How does a protein grip a surface that is part grease and part water-loving? Our target, an IrrE N-terminal-like domain-containing protein from the Parcubacteria group, poses that problem. Its strands set hydrophobic side chains beside serines, a histidine and glutamates, and a polar group buried without a partner is costly.

The target: MEEINEKARIGASRNLARDLIKKCKIKEIPISLRVIITYLQSTHNLGVYSSVNFSDKLSGILVTIEDETGTKRRDEIHYNENHNWHRKRFSIAHEIGHLLFNTSCGESRFDLYNSKSPNETEANQFASELLMPLSFLKTDFKKGKINIKDLAWKYIVSEEAMGWKIASTNLLGKI

Our starting nanobody: QVQLQESGGGLVQAGGSLRLSCAASGNISSIRYIGWYRQAPGKEREFVAAIFRNGGEAYADSVKGRFTISRDNAKNTVYLQMNSLKPEDTAVYYCASSSRRYWGQGTQVTVSS

Predicted starting complex, target first:
């Protein structure tokens, strides 16, 4: 039986990230994953752990465990200890996307535009919007803050991720 | 569905060591994730350590440097080597795999001062 999800739901992925930011009452950049995880832990049995001995190509994995009754669920996000801070942040955000879409992923590579499936594309779009919310970027652009290196530093993301975000949302064409 | 059975618990003095075993009823090499958890009286079950099929390992902060997880595919068993044990490590220890897992009976570890 083929999955209904043949096509990535980009709008839904971005809206889910925006809703989470709103529910967490986040008003400042950079986005605090600690605040988001604490909020999610109030409604999910969720753990987040760094893991050693992962290959450099493995950024993270979501693990789901159910109890004997099948009614209780524990989720764990494991991310690669050896990755730099902005890769770790994106890896965690990506797996939060999988958690909220209730999708499984195996070992995944979290390149922003290098997804092999609709589920990975959805998790990437969720992570991108979570860490680089469009409304915050529009405010920076209105104030004339458009330098990609400076924005990447402010949002604690890679320059590549910020570049793709700006291009994919046509922010320069909207000034 | 792979069944898991814990063993190797017991009474040990503080500073001592124990090795717990998590024996699988099926081919353990195909299992993506096997984790150890523990539950002390009156507390919720908490994560201790995990091993992934790809060789990745994770540890709770409270056990890093003292506990080591390992896998022996020939024996279909995952081990938790527990060194420098403290009274705070006293709990029933459980192993679980990812997905549709049932908790077993666990194995009691008691660390006396």
């Amino acid at each position: 039986m083929e999955e209904i999800n043949e096509k990535a739901r980009i709008g839904a992925s971005r809206n889910l990230a925006r809703d989470l930011i709103k529910k967490c009452k986040i008003k400042e950049i950079p986005i605090s994953l600690r605040v988001i995880i604490t909020y999610l832990q109030s409604t999910h049995n969720l753990g987040v752990y760094s893991s050693v001995n992962f290959s450099d190509k493995l950024s993270g994995i979501l693990v789901t465990i159910e109890d004997e009754t099948g009614t209780k669920r524990r989720d764990e996000i494991h991310y690669n200890e050896n990755h730099n801070w902005h890769r770790k942040r994106f890896s965690i955000a990506h797996e939060i996307g999988h958690l909220l879409f209730n999708t499984s992923c195996g070992e995944s590579r979290f390149d922003l535009y290098n997804s092999k499936s609709p589920n990975e594309t959805e998790a990437n779009q969720f992570a991108s919007e979570l860490l680089m919310p469009l409304s915050f970027l529009k405010t920076d652009f209105k104030k004339g803050k458009i330098n990609i290196k400076d924005l990447a530093w402010k949002y604690i993301v890679s320059e590549e991720a910020m570049g793709w975000k700006i291009a994919s949302t046509n922010l320069l064409g909207k000034i | 569905q792979v069944q898991l059975q814990e063993s190797g618990g017991g009474l040990v003095q503080a500073g001592g060591s124990l090795r717990l075993s998590c024996a699988a009823s099926g081919n353990i090499s195909s299992i993506r994730y096997i984790g150890w958890y523990r539950q002390a009286p009156g507390k919720e079950r908490e994560f201790v350590a995990a091993i992934f099929r790809n060789g990745g390992e994770a540890y709770a902060d409270s056990v890093k440097g003292r506990f080591t997880i390992s896998r022996d595919n020939a024996k279909n068993t995952v081990y938790l080597q527990m060194n420098s044990l403290k009274p705070e490590d006293t709990a029933v220890y459980y192993c679980a795999s990812s997905s549709r897992r049932y908790w077993g009976q666990g194995t009691q570890v008691t660390v006396s001062s």

We number straight along each chain, with no antibody scheme. Every structure and effect here comes from a prediction model, and real binding may differ.

At the outset, nanobody Y33 rests on target V63 and I65 and, like nanobody Y37, hydrogen-bonds to target E76. In CDR2, F52 lies against target F54, I61, V63 and H78, while E57 pairs its backbone with that of target V52. This design is the current lead, to which edits are made.

## Variant 1

We begin with A58→D and R101→K, and predicted affinity falls sharply. Nanobody A58 grazes target S50, S51 and H78, and R101 skims an acidic stretch, target E66 to E68. The variant has no reliable pose. Burying aspartate's charge may be costly, but we cannot separate the edits.

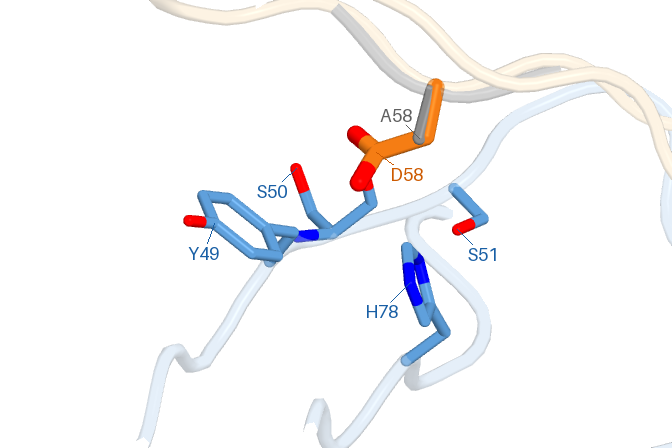
A58→D overlaid on the earlier pose near target S50, S51 and H78, with old side chains gray, new ones orange and target residues blue. In every panel, a dashed line is a polar contact in that particular model; the description keeps to bonds found in a majority of the models.

## Variant 2

G56→Q with R101→Y is expected to be a much weaker binder. Nanobody G56 lies lightly along target V52 to F54, and tyrosine at 101 removes a positive charge beside the acidic stretch. That loss could matter, though without a trustworthy pose it remains a guess.

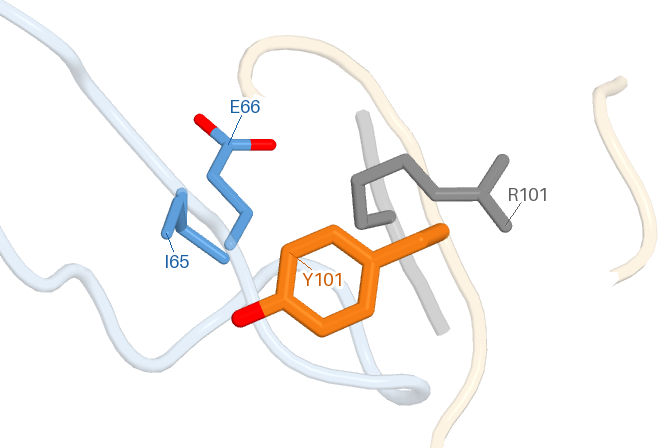
R101→Y overlaid on the earlier pose, near target I65 and E66.

## Variant 3

R53→F and R100→G come out ahead in the prediction, and both enter the current lead. Position 53 makes no lasting contact before or after. Glycine 100 brushes target I65 as well as E66, which the arginine only grazed.

Elsewhere, nanobody W103 settles on target I65 and hydrogen-bonds to the E66 backbone, Y37 leans on target E76, and Y102 leaves target E68. Perhaps glycine lets CDR3 reseat itself, but neither edit is tested alone.

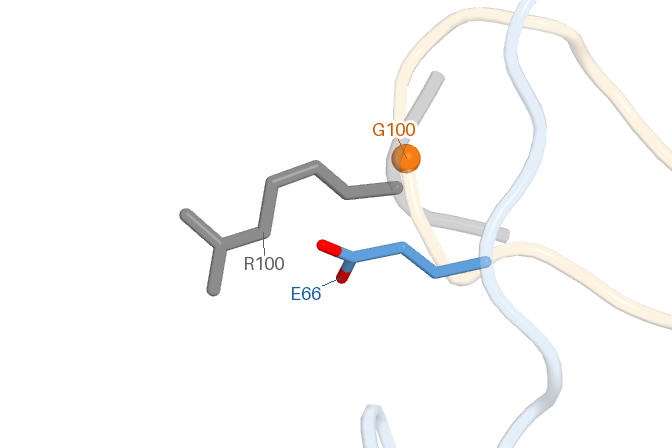
R100→G beside target E66.

## Variant 4

Next, R32→N and E57→A are predicted to be severely damaging. In the current lead, R32 rests on target F110 and E57 pairs with target V52; the variant finds no convincing pose. Alanine can make the same backbone bond, so the contacts offer no clear explanation.

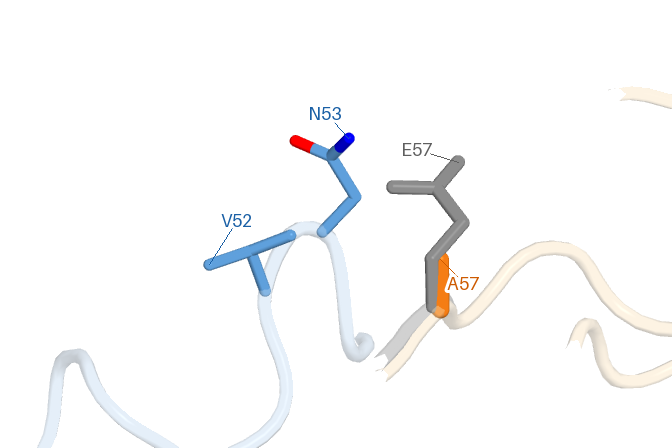
E57→A overlaid on the earlier pose, near target V52 and N53.

## Variant 5

R32→I and G56→I leave predicted affinity about level, and we keep neither. Isoleucine 32 trades target F110 for D111, L112 and Y113, and isoleucine 56 reaches target F54. The backbone of nanobody G55 bonds to target N53. However, nanobody F52 loses target F54, and W103 loses its backbone partner, so gains and losses may cancel.

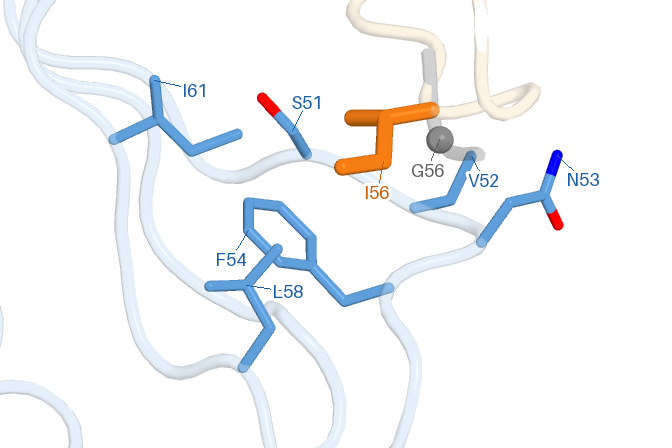
G56→I among target V52, N53, F54 and I61.

## Variant 6

With G56→N and S97→N, predicted affinity decreases steeply. The original small residues sit lightly against target V52 to F54 and target I65, respectively, and no dependable pose remains. Isoleucine fitted at 56, so the trouble may be polar amides near greasy surface rather than size alone.

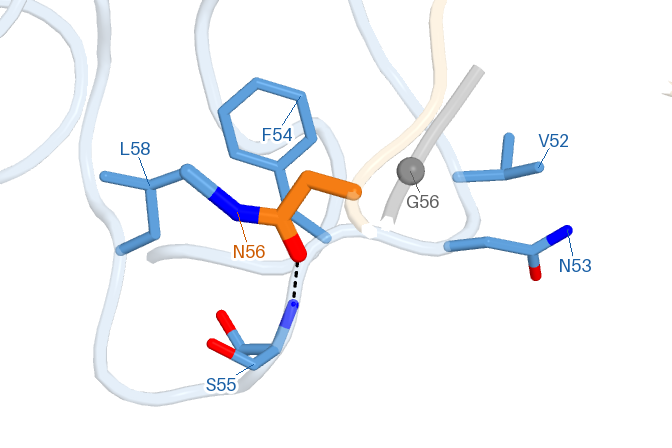
G56→N near target V52, N53 and F54.

## Variant 7

S98→R plus G100→A falls far behind in the prediction. Serine 98 skims target V63 to I65, whereas arginine reaches only T64. Alanine 100 loses touch with target I65, and nanobody W103 loses its bond to the target E66 backbone. Added bulk plausibly unseats CDR3.

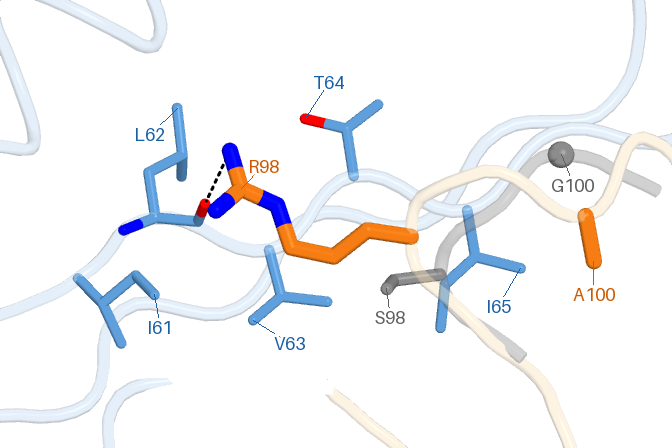
S98→R and G100→A alongside target V63, T64 and I65.

## Variant 8

E57→Y and A58→S are predicted to be advantageous, and both join the current lead. Tyrosine keeps the backbone pairing with target V52 and lays its ring on V52 and N53. Where alanine simply pressed on target S51, serine adds hydrogen bonds to S51 and H78. A small hydroxyl seems well matched to this polar spot. Nanobody G55 also bonds to target N53, and we cannot apportion the credit.

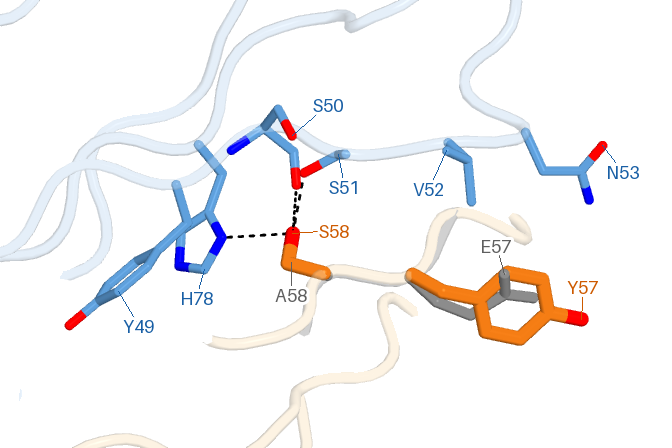
E57→Y and A58→S with target S51, V52, N53 and H78.

## Variant 9

F52→I with S98→G is predicted to be tolerated, without a gain, so the current lead stands. Isoleucine keeps target F54, I61 and H78 but misses V63, while glycine skims the same strand as serine. Nanobody Y33 picks up target H78, and G55 loses its bond to target N53. A smaller hydrophobe apparently suffices here.

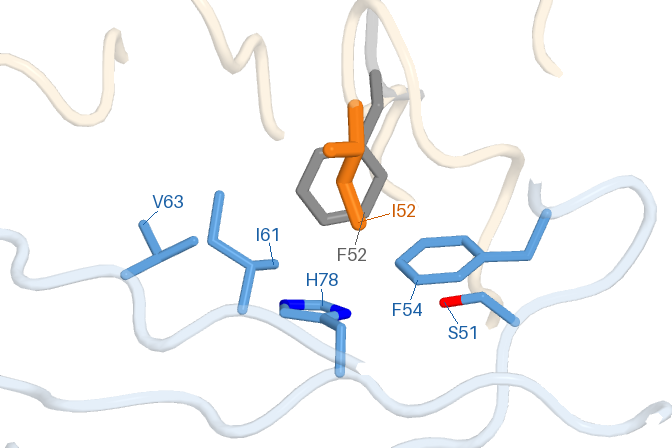
F52→I among target F54, I61, V63 and H78.

## Variant 10

Pair F52→I with Y57→T, and predicted affinity again hardly moves; neither is kept. Isoleucine repeats its contacts, with the same shifts at nanobody Y33 and G55. Threonine gives up the ring's contact with target V52 and N53 but preserves the backbone pairing, suggesting that the ring is dispensable.

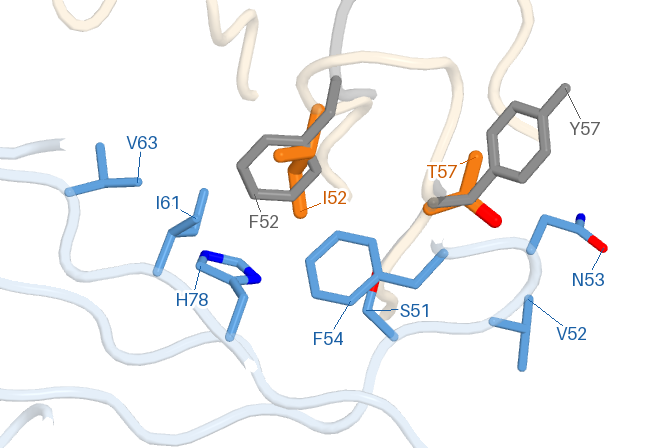
F52→I and Y57→T with target V52, N53, F54 and I61.

## Variant 11

A50→N with F52→T is expected to bind far more weakly. Nanobody A50 just reaches target H78, and F52 covers the neighbouring hydrophobic patch. The model cannot place this variant reliably. Threonine may be too small and polar for that patch, or asparagine may crowd the histidine.

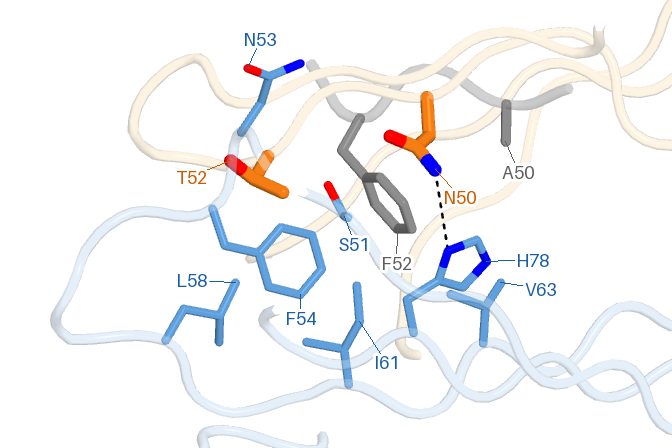
F52→T and A50→N near target F54, I61, V63 and H78.

## Variant 12

For F52→I with S58→A, predicted affinity drops a long way. The nanobody docks differently: isoleucine leaves its patch for target L58, and alanine, unable to bond to target S51 and H78, lands on target F54. Earlier variants accommodate each residue separately, so serine's hydrogen bonds may matter most once the phenyl ring is gone.

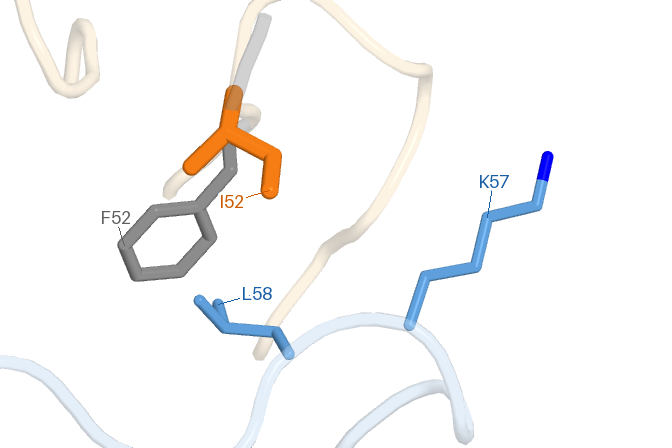
F52→I near target K57 and L58, with the old binder overlaid on the new pose.

## Variant 13

F52→I and Y57→P come out far behind in the prediction. Isoleucine sits as it does in variant 10, which points toward the proline. The pairing with target V52 survives, but target S51 now bonds to the backbone at nanobody 56 and 57 instead of to S58. Nanobody G55 also loses target N53, and R101 loses target D67. Proline's rigid ring probably distorts this segment.

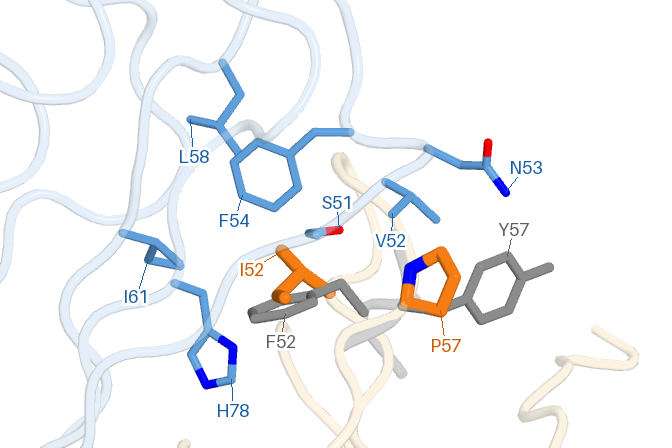
F52→I and Y57→P with target S51, V52, F54 and H78.

## Variant 14

Predicted affinity increases with G55→N and Y57→A, and both go into the current lead. Asparagine only brushes target N53, where glycine made a backbone hydrogen bond. Alanine sheds the ring contacts and keeps the pairing with target V52. These contacts do not explain the gain, but alanine at 57, part of variant 4, is evidently acceptable in this setting.

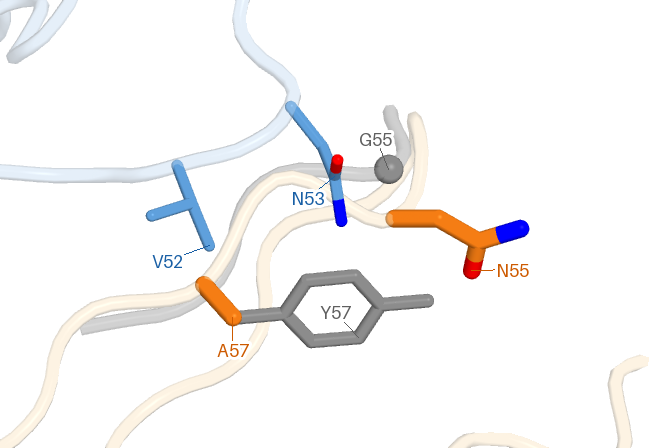
Y57→A and G55→N beside target V52 and N53.

## Variant 15

R32→N and S98→G make little difference to predicted affinity and are set aside. Asparagine rests on target F110, where arginine now only grazes Y113. Glycine's light contact shifts from target V63 toward S108, and nanobody F52 loses target V63. Position 32 looks fairly permissive.

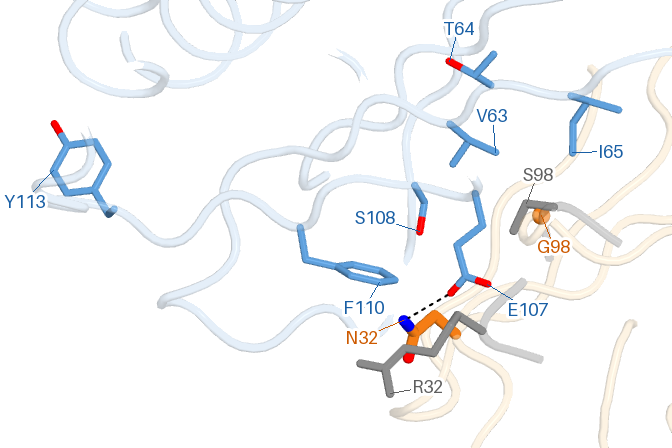
S98→G and R32→N near target T64, I65, S108, F110 and Y113.

## Variant 16

Combining R32→N with S58→L is predicted to be very damaging. No credible pose emerges. Since asparagine 32 has just been tolerated, suspicion falls on leucine, which is bulkier than serine and cannot hydrogen-bond to target S51 and H78.

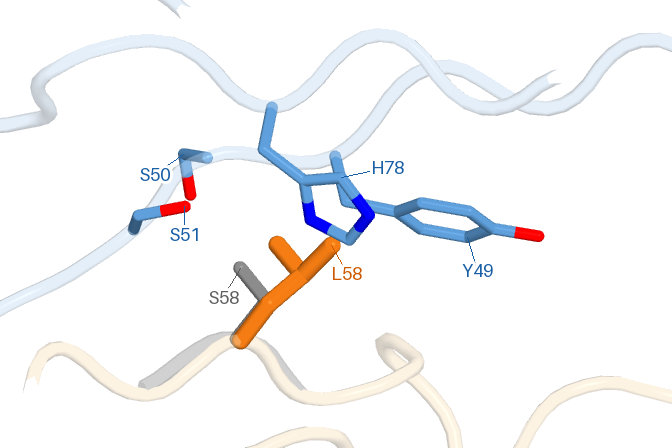
S58→L overlaid on the earlier pose, near target S50, S51 and H78.

## Variant 17

Y33→D with S98→T is expected to be a weaker binder. Tyrosine covers target V63 and I65 and bonds to E76; aspartate holds none of them, and its charge should repel that glutamate. Threonine loses serine's light contacts, and nanobody F52 slips off target V63. The missing tyrosine is the likelier cause, though it is not isolated.

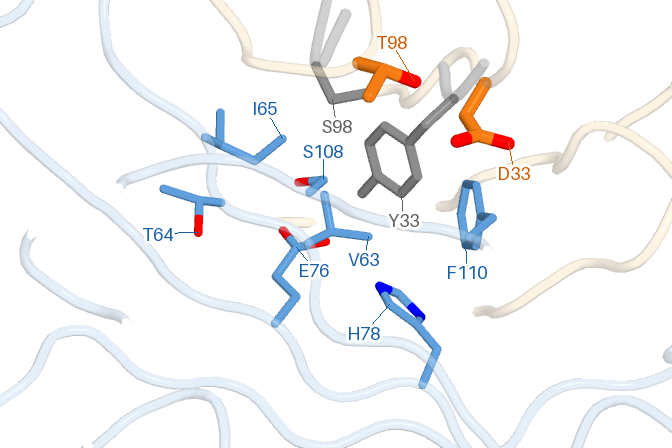
Y33→D and S98→T near target V63, I65 and E76.

## Variant 18

R32→N and S99→G come out roughly even in the prediction, leaving the current lead unchanged. Position 32 swaps a glancing contact with target Y113 for one with F110. Glycine brushes target T64, where serine had no consistent contact. Both positions appear peripheral.

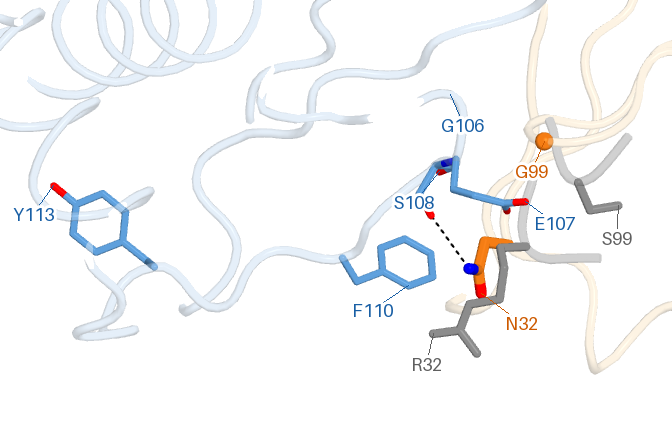
R32→N and S99→G near target S108, F110 and Y113.

## What this target wants

The best design is variant 14, carrying R53→F, G55→N, E57→A, A58→S and R100→G. It is predicted to bind far more strongly than the start, with a confidently modelled interface.

Its sequence: QVQLQESGGGLVQAGGSLRLSCAASGNISSIRYIGWYRQAPGKEREFVAAIFFNNGASYADSVKGRFTISRDNAKNTVYLQMNSLKPEDTAVYYCASSSGRYWGQGTQVTVSS

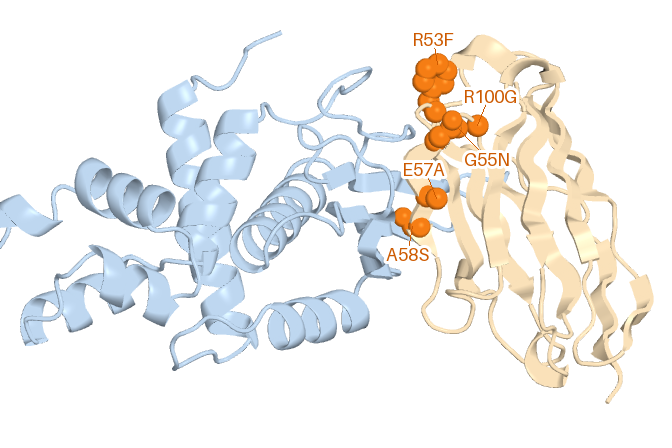
The final complex, target pale blue and nanobody pale orange, with side chains that differ from the start as orange spheres.

The predictions favor aromatic residues across the target's strands. Nanobody Y33 covers target V63 and I65 and, with Y37, hydrogen-bonds to target E76. Framework F47 rests on target Y49, E76 and H78, and W103 on target I65 and D67. Position 52 needs a hydrophobe for target F54, I61 and H78, with isoleucine acceptable in some combinations.

At the polar edge, they favor backbone pairing between nanobody 57 and target V52, for which alanine suffices, and a small hydroxyl at 58 for target S51 and H78. Nanobody K64 bonds to target S50. CDR3 fares best with small residues at 98 and 100, and R101 forms a salt bridge with target E66.

The predictions argue against proline at 57, leucine or aspartate at 58, aspartate at 33, threonine at 52, amides at 56, arginine at 98 and replacing R101. Every variant carries paired edits, so each of these warnings is an inference.